Client: A proline sits in a target loop at this site, with several binder side chains gathered around it. The target is a bacterial N-acetyltransferase domain-containing protein.

Target sequence: MSPDITIARESPLGADLSELHARHTAAMHADTPPGSIHMLPADALAAPGIAFFVMRRAGVPVGMGAFKRMSAQEAEIKSMHVLSELRGHGLARVMLDHLIAEARAEGITRLSLETGAQASFEAARQLYLRAGFTECPPFASYRPDPNSVFLTRSI

Starting minibinder, 73 residues: ESEPQRFIRFLKEQGLYDAFRDALKKEYPEYADDIDRAFDNVQAGKPTEEDEKVMAGIMFVFNMLFGPYPPHQ

Folding the sequences together gives this model.
């Protein structure tokens, strides 16, 4: 049991998050095709719609997750990460449940996400499936991609 | 050219540099001075360690909004 775990909404610009950002990037680095810039309309920059949360153990960042609002009632889960040395303690599910609760509180009724189809992403896919997400078609500006699985859930 | 300098060059080539820098400061006003300092010092080739940490967060925000910018070769 991890009695000193907290999750709070934070700015992604906090200086003590740089290691977590670097480890998240390393976890995603597996020759992902270059992302195109999806679209950069001026209104997207004016109201980004991102809610960012940090999991801390005894004050130290150990995980993060975010959702980006897509509409009044829908959001995409982004950037879920829990440090690998802490996996197996149920912390990724704790983080996910927190994001669902926060999204619900903001009036979101559907959460969707993209994750990898490769074997290395099996644990992530199982996390979401066990939490009631189901496979769905690509959403927003995503296209079908053999390296991607799209998941969705009413919340 | 460092990775953060390439990111800034990419923003300028896309015509997005001023708009994105301004949007960051509006969204994270408590970091407005840190944002300005990090952008300025990275461009000048003299970032401090703190500037590098701030820039890593800035690039992370960009990737959350729009997906990865083109990779460095």
């Amino acid at each position: 049991m991890s009695p000193d775990i907290t999750i709070a909404r934070e700015s992604p610009l906090g200086a003590d998050l740089s290691e977590l950002h670097a480890r998240h990037t390393a976890a995603m680095h597996a020759d992902t095709p270059p992302g195109s810039i999806h679209m950069l309309p001026a209104d997207a920059l004016a109201a980004p719609g991102i809610a960012f949360f940090v999991m801390r153990r005894a004050g130290v960042p150990v995980g993060m997750g975010a959702f980006k609002r897509m509409s009044a009632q829908e959001a995409e889960i982004k950037s879920m990460h829990v440090l690998s040395e802490l996996r197996g303690h149920g912390l990724a599910r704790v983080m996910l449940d927190h994001l669902i609760a926060e999204a619900r509180a903001e009036g979101i009724t559907r959460l969707s996400l993209e994750t990898g189809a490769q074997a290395s992403f099996e644990a992530a896919r199982q996390l979401y499936l066990r939490a009631g997400f189901t496979e769905c078609p690509p959403f927003a500006s995503y296209r079908p991609d053999p390296n991607s699985v799209f998941l969705t859930r009413s919340i | 050219e460092s990775e953060p300098q390439r990111f800034i060059r990419f923003l300028k080539e896309q015509g997005l540099y001023d708009a994105f820098r301004d949007a960051l400061k509006k969204e994270y006003p408590e970091y407005a001075d840190d944002i300005d300092r990090a952008f300025d010092n990275v461009q000048a080739g003299k970032p401090t360690e703190e500037d590098e940490k701030v820039m890593a967060g800035i690039m992370f925000v960009f990737n959350m909004l729009f997906g990865p910018y083109p990779p460095h070769q």

Consultant: That is target P12, touched by binder Y28, F60, V61 and M64. All structures and binding effects here are predictions, since none of these binders has been made or assayed.

Client: What does Y28T do, in a binder loop?

Consultant: Predicted binding is reduced. Tyrosine lies against target S11, P12 and L13, whereas the variant has no reliable pose. Threonine may be too short to cover that stretch.

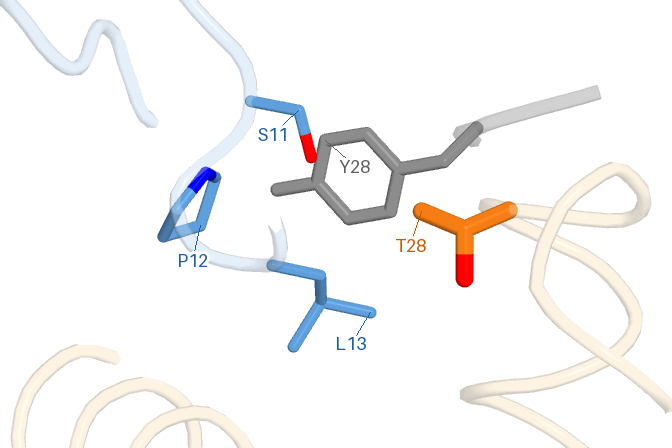
Y28T beside target S11, P12 and L13, with the old side chain gray, the new one orange and target residues blue. Dashes in these pictures mark polar contacts in a single prediction; only those that persist from model to model count as bonds in the text.

Client: And Y28Q?

Consultant: It is predicted to be harmless. The binder shifts, and glutamine loses target P12 but keeps L13 and hydrogen-bonds to S11, which may compensate. The starting design remains the current lead.

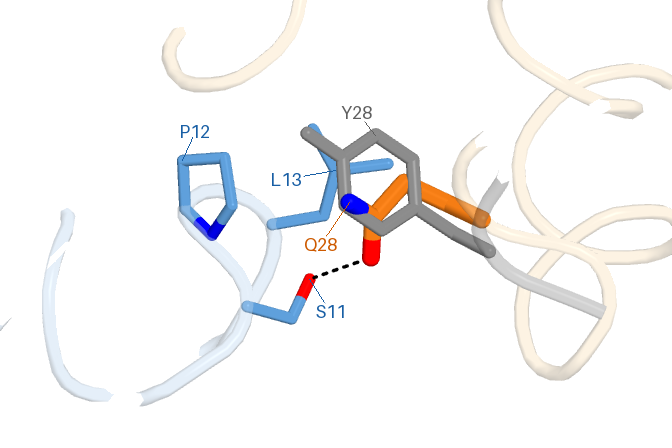
Y28Q with target S11, P12 and L13.

Client: What about L65Q, in helix 4?

Consultant: Predicted binding is essentially unchanged. Glutamine gives up target P48 but retains I50 and the backbone hydrogen bond to K68. As the pose moves, binder L16 leaves target L40, while binder H72 reaches target E114 and T115.

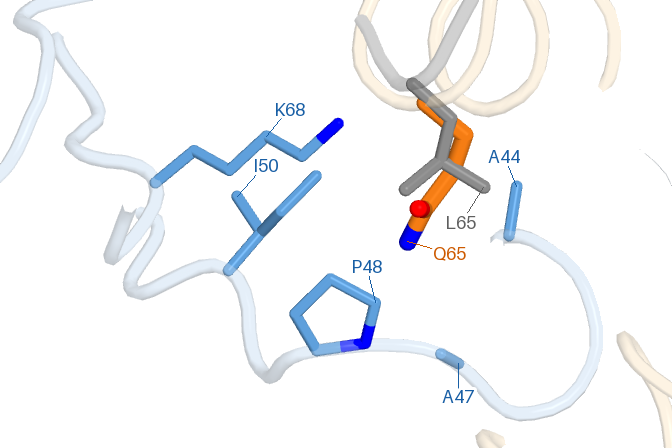
L65Q near target P48, I50 and K68.

Client: How does V61E fare, in the same helix?

Consultant: It gives a poorer predicted binder. Valine rests on target P12, and with glutamate the binder cannot be placed confidently. Burying a charge against proline's nonpolar ring is probably costly.

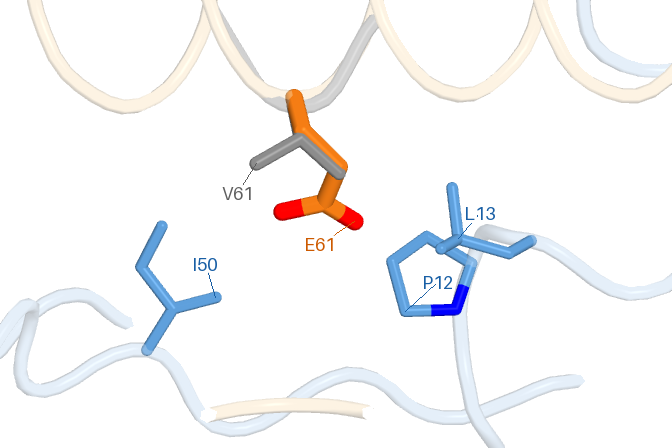
V61E laid onto the earlier pose, with target P12, L13 and I50.

Client: And Q14N, in helix 1?

Consultant: The mutation is predicted to be neutral. Glutamine has no stable target partner, while asparagine hydrogen-bonds to target H38. The accompanying shift brings binder N63 to target M28 but separates binder L16 from target L40, perhaps an even trade.

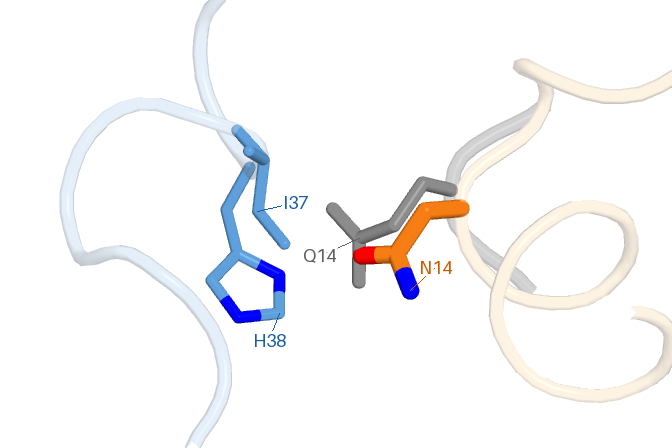
Q14N beside target I37 and H38.

Client: What if Y28R is paired with F66I, in helix 4?

Consultant: The pair is predicted to be harmful. Tyrosine's contacts with target S11 through L13, and phenylalanine's with L40 and L45, give way to an uncertain pose. This step cannot assign the loss to either mutation.

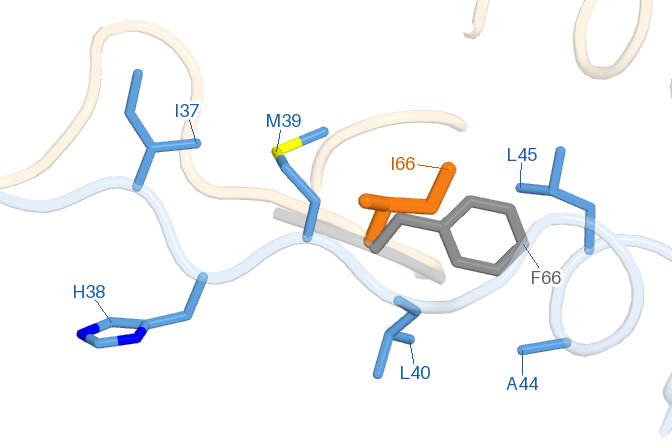
F66I near target L40, A44 and L45.

Client: And E27D, in helix 2, with F66Y?

Consultant: Predicted binding stays about level. Aspartate keeps target P48, while tyrosine keeps L45 and trades L40 for A44, hydrogen-bonding to its backbone. In the altered pose, binder H72 gains target E114 and T115, and binder Y31 loses target G14.

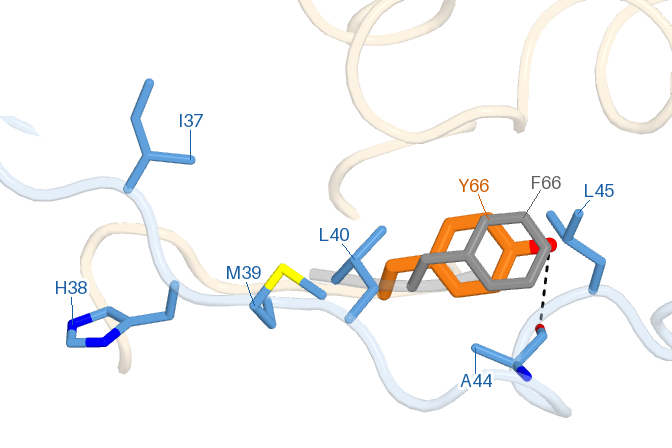
F66Y with target L40, A44 and L45.

Client: What does Y28L do?

Consultant: This variant is a poorer predicted binder, with no dependable pose to replace tyrosine's contacts on the P12 loop. Since glutamine is tolerated and threonine is not, the position may need both reach and a polar tip.

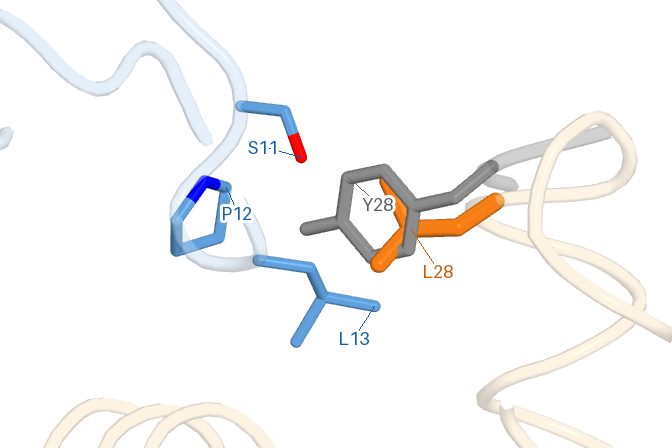
Y28L beside target S11, P12 and L13.

Client: How about E50Y, in helix 4?

Consultant: Predicted binding is improved, making this the current lead. Glutamate only grazes target A15, whereas tyrosine settles against it. A broad ring plausibly suits alanine's methyl group better than a carboxylate does.

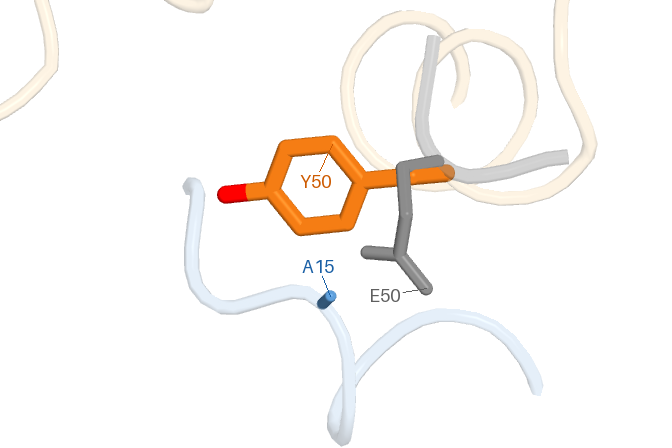
E50Y next to target A15.

Client: What about G57I with F60Y, both in that helix?

Consultant: Predicted binding is sharply reduced, and no pose is trustworthy. In the current lead, G57 skims target P12, L13 and H21, while F60 meets target P12, H21, H24, F52, M64 and S79. Extra bulk may crowd this face, though the two effects cannot be separated.

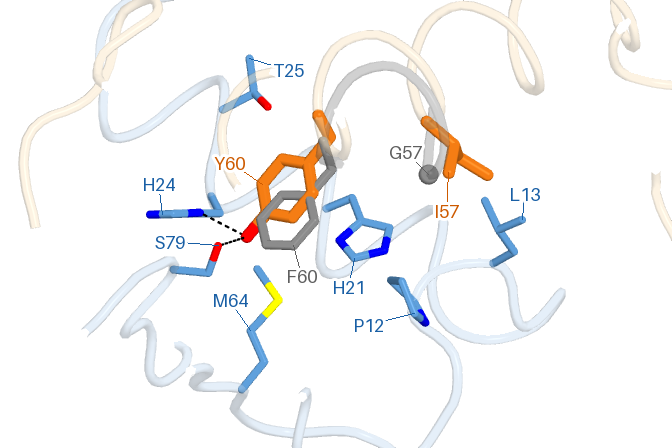
G57I and F60Y among target P12, L13, H21 and H24.

Client: And Y31L, in the loop after helix 2?

Consultant: It is predicted to be harmful. Tyrosine covers target S11, L13 and G14, but the leucine variant's placement is uncertain. A flat ring may fit along that backbone better than a branched chain.

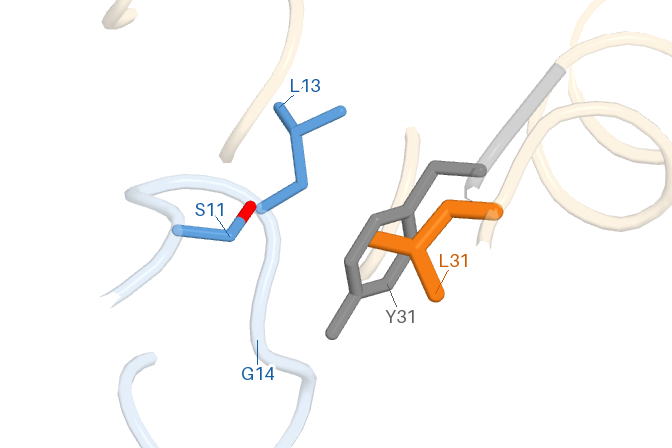
Y31L with target S11, L13 and G14.

Client: What does H72L do, in the binder's tail?

Consultant: Predicted binding is about the same. Neither histidine nor leucine holds a steady target contact here, which probably explains the indifference.

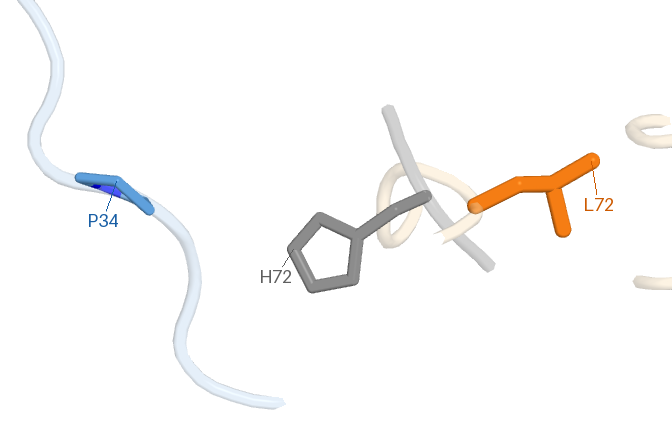
H72L near target P34.

Client: And F60A, back in helix 4?

Consultant: This is a far better predicted binder and becomes the current lead, retaining Y50. Of phenylalanine's target partners, alanine keeps only H21, while binder A56 gains target S18. The ring may be too bulky for the site, so removing it could let the helix seat better.

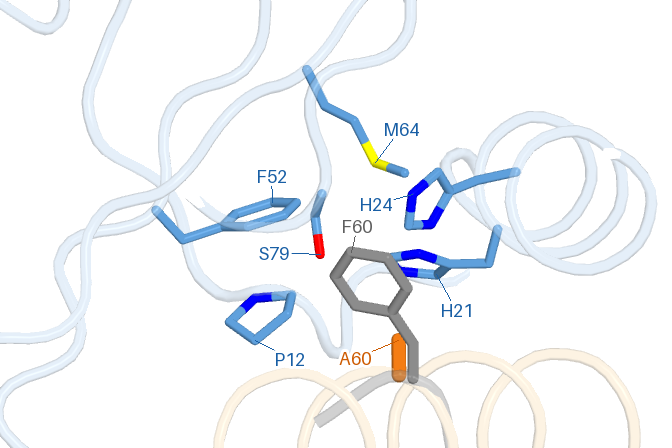
F60A among target P12, H21, H24, F52, M64 and S79.

Client: How does F66Y fare by itself on that design?

Consultant: Predicted binding is reduced. Phenylalanine touches target L40, P41, A44 and L45. Tyrosine keeps both leucines and hydrogen-bonds to the A44 backbone, but loses P41, and the shifted binder's A23 leaves target L45. The new bond apparently does not repay the disturbed packing.

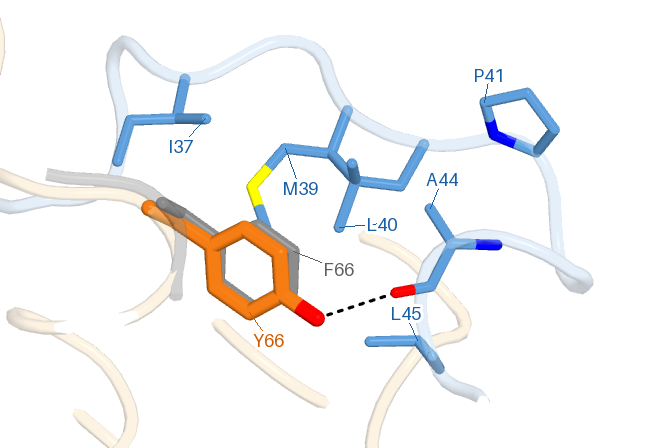
F66Y beside target L40, P41, A44 and L45.

Client: And F66K?

Consultant: It is predicted to be harmless, though the current lead keeps F66. Lysine retains only target L40. The binder repositions, however, bringing its Q14 to target I37, its P68 to target Y142 and its H72 into a backbone hydrogen bond with target E114, which may offset the loss.

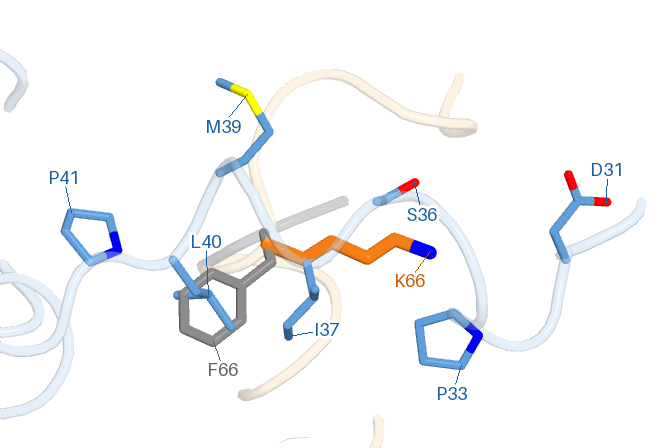
F66K near target I37, L40 and P41.

Client: What about L65I together with Y69Q, in the tail?

Consultant: The pair is predicted to be helpful, and both join the current lead. In a shifted pose, isoleucine keeps target P48, I50 and the backbone bond to K68, and adds L45. Position 69 goes from brushing target I37 to resting on Y142. Either change could be responsible.

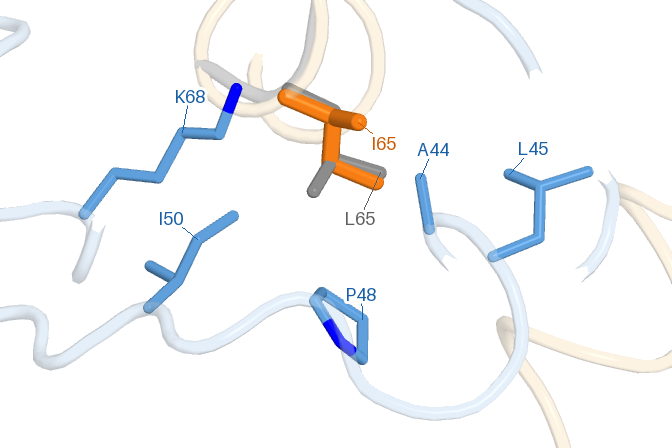
L65I with target L45, P48, I50 and K68.

Client: What does K53E do, in helix 4?

Consultant: It makes a much poorer predicted binder. Both side chains touch target A15 and S18, so the contacts do not explain it. The charge reversal may be electrostatically unfavorable.

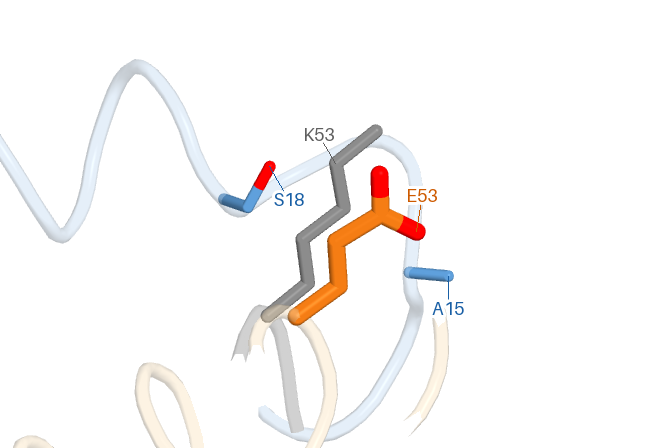
K53E beside target A15 and S18.

Client: And E3R, in helix 1?

Consultant: Predicted binding is effectively unchanged. Glutamate has no lasting contact, and although the pose moves, arginine merely grazes target T25, probably too lightly to matter.

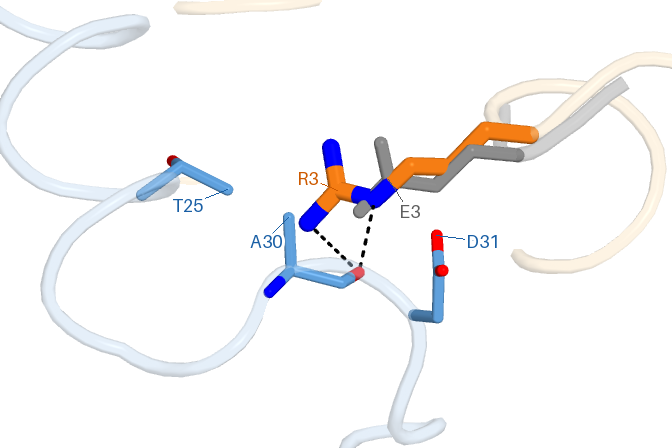
E3R near target T25, A30 and D31.

Client: Which design comes out best overall?

Consultant: The one carrying E50Y, F60A, L65I and Y69Q, a far better predicted binder than the start, with a confidently modelled interface.

Its sequence: ESEPQRFIRFLKEQGLYDAFRDALKKEYPEYADDIDRAFDNVQAGKPTEYDEKVMAGIMAVFNMIFGPQPPHQ

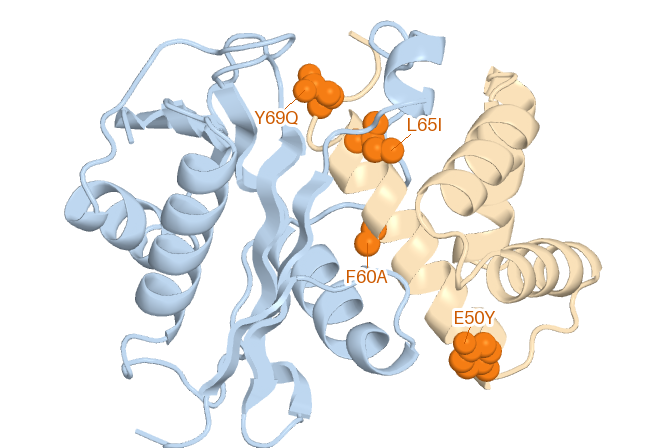
The whole complex, with the target pale blue, the binder pale orange and side chains that differ from the start as orange spheres.

Client: So what does this target want from a binder?

Consultant: The predictions favor a largely nonpolar face on helix 4: tyrosine at 50 against target A15, a small residue at 60 by target H21, and V61 and M64 on target P12. Binder I65 and F66 cover the hydrophobic patch of target L40, L45, P48 and I50, with I65 favored alongside Q69, which meets target Y142. Binder Y28 and Y31 hold the target loop from S11 to G14, and glutamine can stand in at 28.

They disfavor glutamate at binder position 53 or 61, threonine or leucine at 28, leucine at 31, and added bulk at 57 and 60 together. Position 66 tolerates lysine, but tyrosine there is predicted to be harmful in the A60 design. Fit appears to count for more than extra contacts.